# Reading a nanobody interface with an Enterococcus PTS EIIB protein

The starting design is a nanobody modelled against a PTS EIIB type-3 domain-containing protein from Enterococcus, meeting it with all three CDR loops and part of the framework.

Starting design: EVQLVESGGGLVQPGGSLRLSCAASGFTFTNWVMAWYRQAPGKGRELVAGIDNIGLTVYADSVKGRFTISRDNAKNTLYLQMNSLRPEDTAVYYCAARPSPVTLDDDEIHWGQGTLVTVSS

Target: MEKVVFIDRSTLAGSLIKIFARNIQLLSEDQISVTVVTPERLANYRFAQEKLVLVDPLLSLTDPMIKQAIPPRIKRLSFPVNHYSGMNTEAILELIQQA

Folding the sequences together gives this model.
């Protein structure tokens, strides 16, 4: 089981990032575990063996402290804006699998 | 070549309004997240507002309710409508753009040259 973290600017249960997280876990048949973390929780989040962190595209521009809160040994990417806006879960799954 | 060119800055009295524009070229504007930052004399650069490619926005607490970020994808232009201006809004305002990279650890933020906004009586 691979572990991935999504950084989500929203505390709302129905955010795009949370929808992606649910759909990735379903499509991968739970072979990928996604934890959704907000910026305020990120400072105290204990990273272990996570494969990848995907950051909300807007946060990647508007909150420069997010990069600093993620250990450099973990791959850190922003969500590709075209797949994010198009709700292309399969493309995000492929991104995770090839990381 | 990515180019971001701000305009619309100037001198305005407290309580006044200005509209800043950022003309963008050299990239596919609709795939980029955009933001306005500002830098007051002797201070660090700070976020004012950001907007993603589908129109979702964030605002600094200091400008909520007074400033509105928007984008016109047909014109490749980012806007900042600034109302109820205060002396503390005096700063150089920068347009910022981040491509949609699935890139490794390198951040690539493109900046404009800035436009000066002075709010004084």
């Amino acid at each position: 089981m691979e572990k991935v973290v999504f950084i989500d600017r929203s505390t709302l249960a129905g955010s795009l990032i949370k929808i992606f997280a649910r759909n990735i876990q379903l499509l991968s048949e739970d072979q990928i575990s996604v934890t959704v973390v907000t910026p305020e929780r990120l400072a105290n989040y204990r990273f272990a063996q996570e494969k990848l962190v995907l950051v909300d595209p807007l946060l990647s521009l508007t909150d420069p402290m997010i990069k600093q809160a993620i250990p450099p040994r973990i791959k850190r990417l922003s969500f590709p804006v075209n797949h994010y806006s198009g709700m292309n879960t399969e493309a995000i799954l492929e991104l995770i699998q090839q990381a | 070549e990515v180019q971001l060119v701000e305009s619309g800055g100037g001198l305005v009295q407290p309580g006044g309004s200005l509209r800043l524009s950022c003309a963008a070229s050299g990239f596919t504007f609709t795939n980029w997240v955009m933001a306005w930052y500002r830098q007051a004399p002797g201070k660090g650069r700070e976020l004012v507002a950001g907007i993603d490619n589908i129109g979702l926005t964030v605002y600094a607490d200091s400008v909520k309710g007074r400033f509105t970020i928007s984008r016109d994808n047909a014109k490749n232009t980012l806007y900042l409508q600034m109302n109820s201006l205060r002396p503390e809004d005096t700063a150089v305002y920068y347009c910022a753009a981040r491509p949609s990279p699935v890139t490794l650890d390198d951040d690539e933020i493109h900046w404009g040259q800035g436009t000066l906004v002075t709010v004084s009586s």

All structures and binding effects here are computed, not measured. Numbering is sequential along each chain, and residues belong to the binder unless marked as the target's.

Val33, Ala35, Tyr37, Arg98 and Ile109 gather around target Leu61, on a helix. In CDR2, Asp52 forms a salt bridge with target Arg9. In CDR3, Ser100 hydrogen-bonds to the backbone of target Val81, and Asp105 pairs with target Arg76.

Each design is made from, and compared with, the best design so far. Mutations carry forward only where stated.

## Design 1: V58A, R98D, L104D

Problem: Val58 in CDR2 rests against target Leu58 and Thr62. In CDR3, Arg98 hydrogen-bonds to target Ser60, and Leu104 grazes target Arg76 and Leu77. What do alanine and two aspartates do?

Solution: They are predicted to weaken binding. No reliable pose emerges, and the mutations' effects cannot be separated.

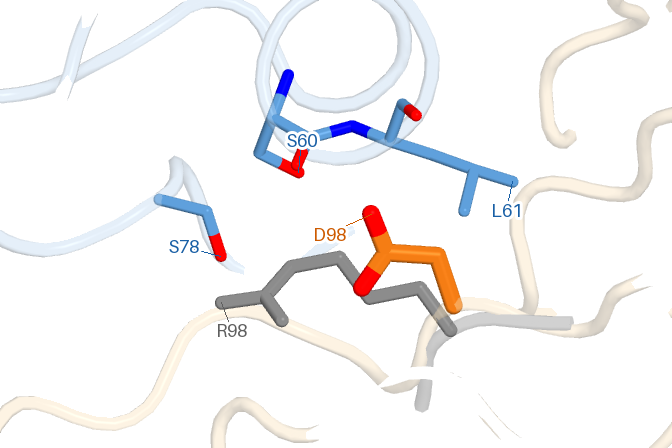
R98D overlaid on the earlier pose, with the old side chain gray, the new one orange, and target Ser60, Leu61 and Ser78 blue. The close-ups each come from a single predicted structure, whose polar contacts are dashed; the discussion ignores those that don't recur across predictions.

## Design 2: R98E

Problem: Besides bonding to target Ser60, Arg98 lies against target Leu61. How does glutamate compare?

Solution: It underperforms in silico. The binder's placement becomes uncertain, perhaps because glutamate reverses the charge and cannot donate hydrogen bonds as arginine does.

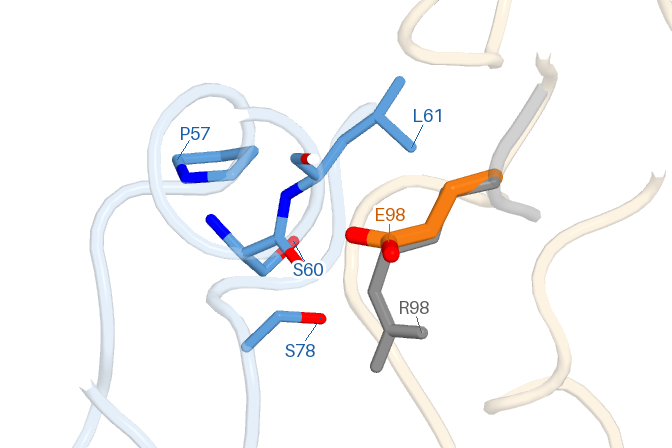
R98E overlaid on the earlier pose, near target Ser60 and Leu61.

## Design 3: T57M

Problem: Thr57 in CDR2 brushes target Leu58. What does a longer, nonpolar methionine do?

Solution: Predicted binding is essentially unchanged, and the start remains the best design so far. Met57 only skims target Arg9 and Leu58, suggesting a peripheral position, although Asp105 loses its salt bridge.

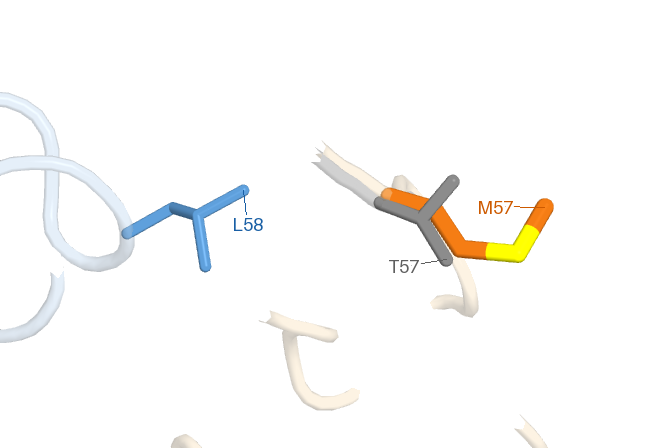
T57M beside target Leu58.

## Design 4: I109E

Problem: Ile109 in CDR3 sits against target Leu61. What follows from making it glutamate?

Solution: The mutation is predicted to weaken binding. No dependable pose is found; a charged group probably makes a poor partner for the target's leucine.

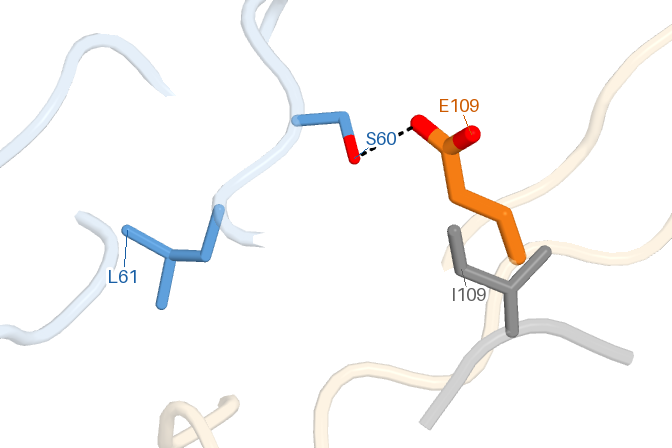
I109E near target Ser60 and Leu61.

## Design 5: L56G

Problem: Leu56 in CDR2 leans on target Arg9. What happens without its side chain?

Solution: The design outperforms the start by a wide margin in silico, and L56G carries forward. Gly56 makes only faint contact with target Arg9 and Leu58, so contacts do not explain the gain. Leucine may have fitted awkwardly beside the charged arginine.

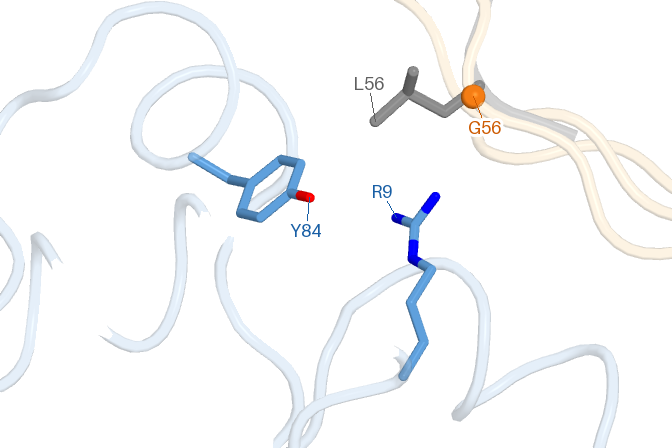
L56G near target Arg9 and Tyr84.

## Design 6: N53Y, V58M, V102M

Problem: Asn53 in CDR2 contacts target Val81 and hydrogen-bonds to target Ser85. Val58 meets target Leu58 and Thr62, while the Val102 backbone in CDR3 bonds to target Ser78. How do larger residues fare?

Solution: Together they underperform in silico. Tyr53 reaches target Pro57 and Tyr84, and Met58 adds target Leu59, but those hydrogen bonds to target Ser85 and Ser78 disappear. Extra packing may not repay their loss.

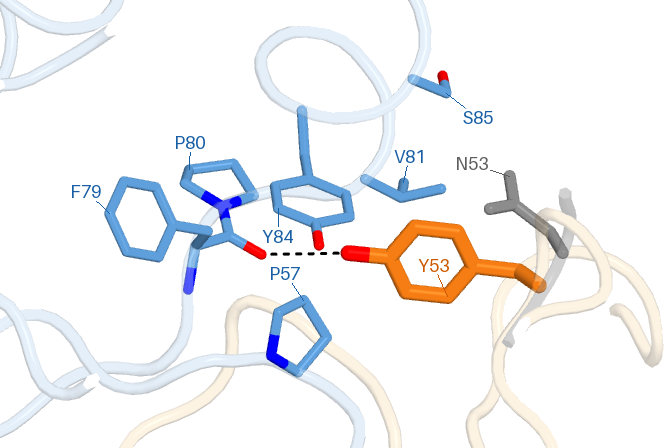
N53Y among target Pro57, Val81, Tyr84 and Ser85.

## Design 7: G56Q, T57A, V102T

Problem: Gly56 and Thr57 lightly touch target Arg9 and Leu58, and Val102 pairs its backbone with target Ser78. What do glutamine, alanine and threonine bring?

Solution: The combination is predicted to strengthen binding, and all three carry forward. Thr102 keeps the backbone bonds, Ala57 stays peripheral, and Gln56 also grazes target Tyr84. Asn53 gains a bond to the backbone of target Val81, Asn31 meets target Asn82, and Leu47 takes over from Val33 and Ala35 against target Leu61. The binder may sit better overall, though no single mutation can be credited.

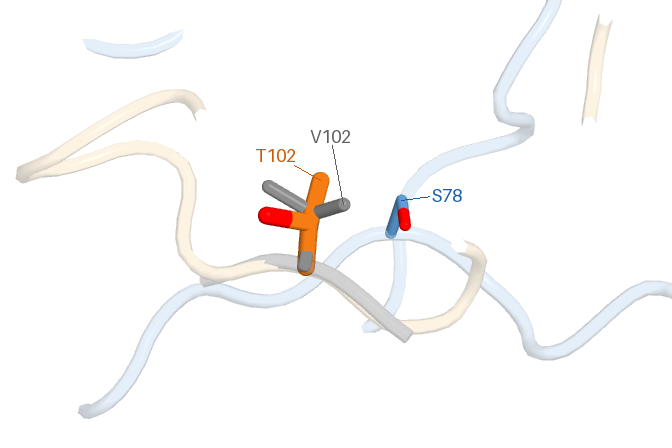
V102T beside target Ser78.

## Design 8: W32Y, L104V, D105E

Problem: Trp32 in CDR1 skims target Val81. Leu104 now nestles among target Val55, Lys67, Arg76 and Leu77, and Asp105 pairs with target Arg76. What do conservative mutations do?

Solution: They are predicted to weaken binding greatly. Tyr32 remains marginal, Val104 loses target Val55, Lys67 and its backbone hydrogen bonds, and Glu105 has no stable partner. This part of CDR3 plausibly depends on side-chain length.

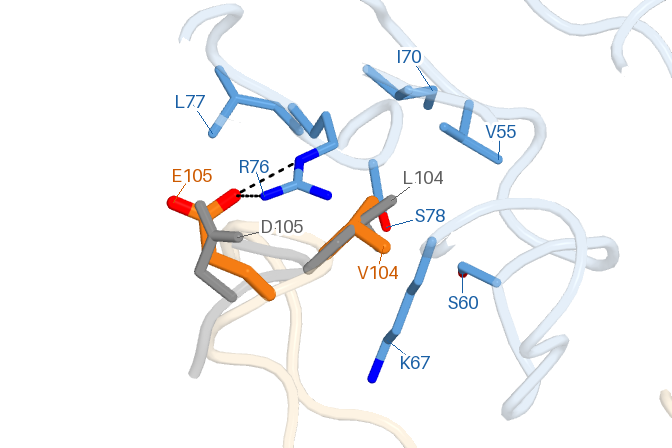
L104V and D105E near target Val55, Lys67, Arg76 and Leu77.

## Design 9: N53V

Problem: Asn53 touches target Val81 and bonds to its backbone. How does valine compare?

Solution: It underperforms badly in silico. Val53 keeps the contact but loses the hydrogen bond, and Ile54 leaves target Tyr84. The asparagine amide probably helps position CDR2.

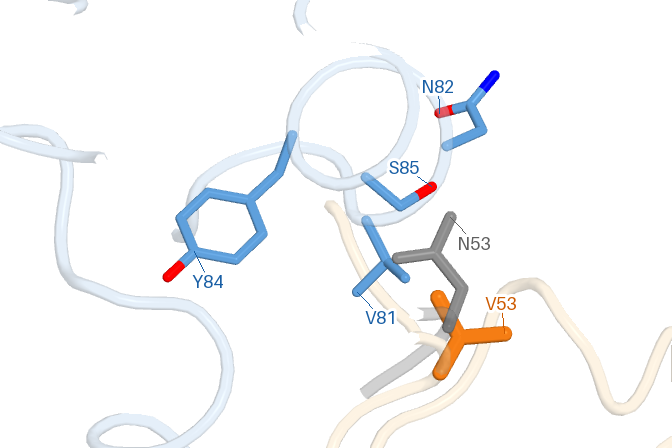
N53V near target Val81 and Tyr84.

## Design 10: P101E

Problem: Pro101 in CDR3 lies against target Pro80. What does glutamate do there?

Solution: Predicted binding weakens sharply. Glu101 finds no lasting contact, and Asn53 loses its bond to target Val81. Proline likely supplies both a nonpolar surface and a constrained loop shape.

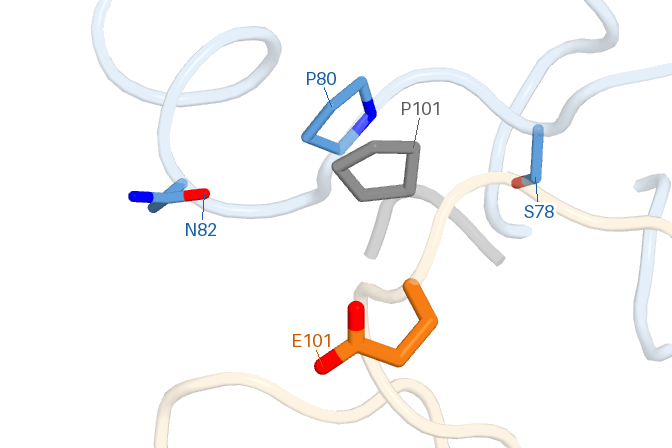
P101E near target Ser78, Pro80 and Asn82.

## Design 11: Q56L

Problem: Gln56 brushes target Arg9, Leu58 and Tyr84. What happens when leucine returns?

Solution: The design underperforms in silico. Leu56 makes only light contacts, and Val58 loses target Arg9. Since both glycine and glutamine beat leucine, its branched, hydrophobic character seems a likelier cause than size alone.

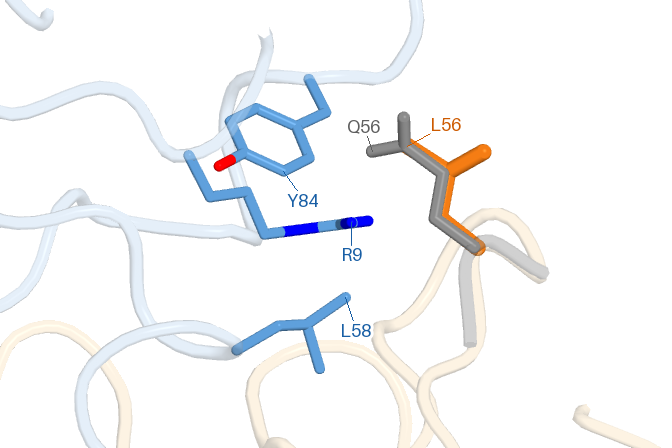
Q56L near target Arg9, Leu58 and Tyr84.

## Design 12: N31Y, A35L, P101V

Problem: In CDR1, Asn31 meets target Asn82 and Ala35 grazes target Leu61, while Pro101 rests on target Pro80. What do tyrosine, leucine and valine do?

Solution: They are predicted to weaken binding severely. The pose is unresolved; crowding by CDR1 or loss of the proline ring could be responsible.

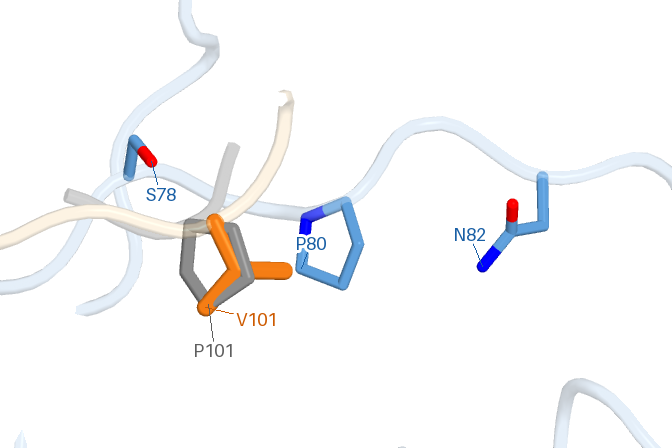
P101V near target Ser78, Pro80 and Asn82.

## Design 13: A57V, R98K, P101N

Problem: Ala57 skims target Arg9 and Leu58, Arg98 bonds to target Ser60, and Pro101 contacts target Pro80. How do valine, lysine and asparagine fare?

Solution: This design underperforms by a large margin in silico. Val57 and Asn101 keep their predecessors' partners, while Lys98 touches target Ser60 and Leu61 without the hydrogen bond. That loss, or a looser loop without proline, may be the cause.

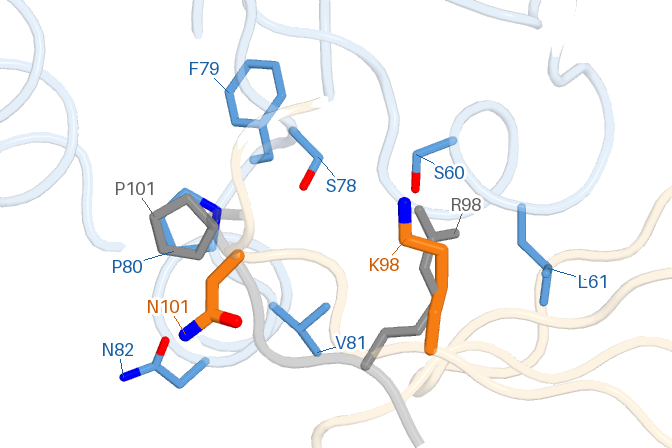
R98K and P101N near target Ser60, Leu61 and Pro80.

## Design 14: V58W

Problem: Val58 sits among target Arg9, Leu58 and Thr62. What does tryptophan do?

Solution: Much weaker binding is predicted. No trustworthy pose results, probably because the large ring cannot fit where valine does.

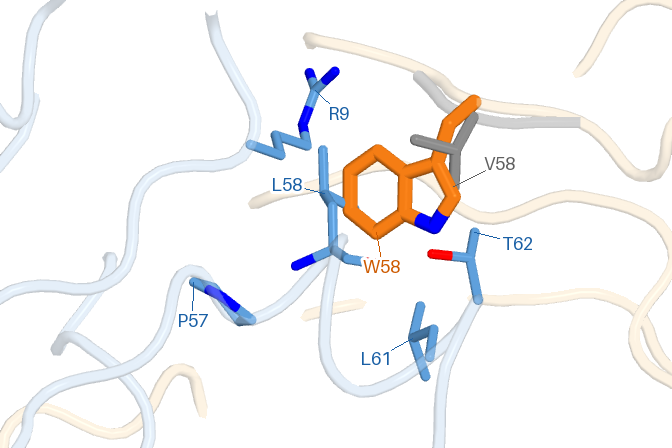
V58W overlaid on the earlier pose, near target Arg9, Leu58 and Thr62.

## Design 15: V58A, R98E, L104D

Problem: Val58 contacts target Arg9, Leu58 and Thr62, Arg98 bonds to target Ser60, and Leu104 lies against target Val55 and Leu77. What do alanine and two acidic residues do here?

Solution: They underperform heavily in silico. The binder cannot be placed reliably. R98E was unfavorable alone in design 2, and removing nonpolar surface at the other positions may add to the cost.

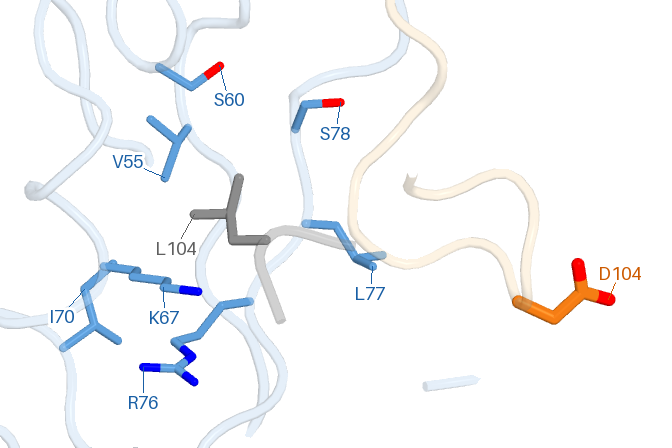
L104D overlaid on the earlier pose, near target Val55, Lys67, Arg76 and Leu77.

## Design 16: I109L

Problem: In the best design so far, Ile109 has no consistent target contact. How does its isomer leucine compare?

Solution: I109L is predicted to strengthen binding and carries forward. Leu109 just reaches target Leu61, while Ser100 gains contact with target Pro57, a hydrogen bond to target Ser78 and backbone pairing with target Val81. The benefit may be indirect, through a resettling of CDR3.

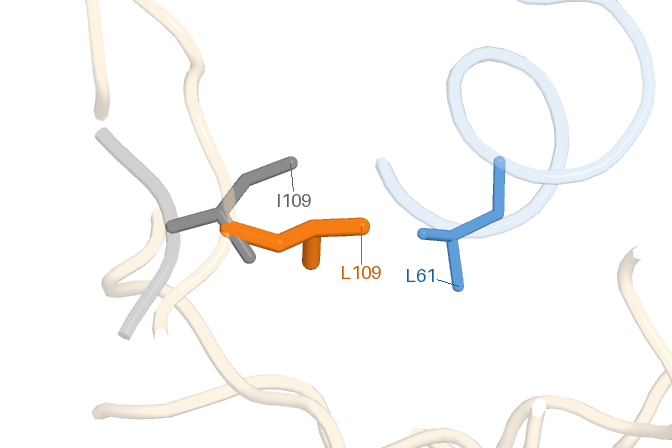
I109L beside target Leu61.

## Design 17: I51L, D52S, S100G

Problem: In CDR2, Ile51 grazes target Leu58 and Asp52 rests against it. Ser100 hydrogen-bonds to target Ser78, Phe79 and Val81. What do leucine, serine and glycine do?

Solution: They are predicted to weaken binding substantially. No convincing pose remains. Losing the Ser100 hydroxyl is a plausible cause, but it is not tested alone.

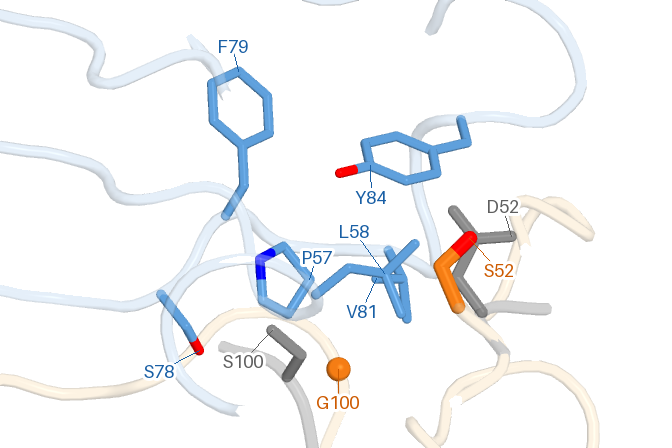
S100G and D52S overlaid on the earlier pose, near target Leu58, Ser78, Phe79 and Val81.

## The resulting design

Design 16 is best overall and far outperforms the start in silico. It carries L56Q, T57A, V102T and I109L.

Final design: EVQLVESGGGLVQPGGSLRLSCAASGFTFTNWVMAWYRQAPGKGRELVAGIDNIGQAVYADSVKGRFTISRDNAKNTLYLQMNSLRPEDTAVYYCAARPSPTTLDDDELHWGQGTLVTVSS

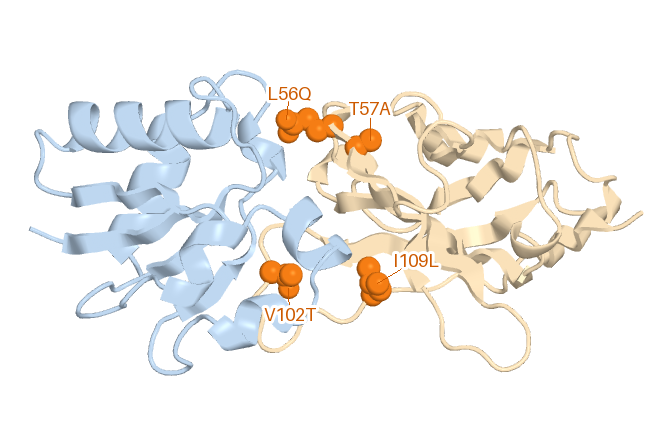
The final complex, with the target pale blue, the binder pale orange and side chains that differ from the start as orange spheres.

## What this target wants from a binder

The predictions favor a CDR3 that follows target Arg76 to Val81. Ser100 offers a small hydrogen-bonding side chain, Pro101 a rigid ring against target Pro80, Thr102 backbone bonds to target Ser78, and Leu104 enough nonpolar reach for target Val55. Acidic Asp105 and Asp107 pair with target Arg76 and Lys67, respectively.

Around target Leu58 to Thr62, the models favor hydrogen-bonding Arg98, compact Val58 and nonpolar Leu109, supported by framework Leu47. In CDR2, they prefer the Asn53 amide at the backbone of target Val81, and glutamine or glycine at position 56. Position 57 appears tolerant.

The predictions argue against glutamate at binder positions 98, 101 and 109, valine at 53, leucine at 56 and tryptophan at 58. Evidence against shortening Leu104 or replacing Ser100 is less direct, because those mutations come only in combination.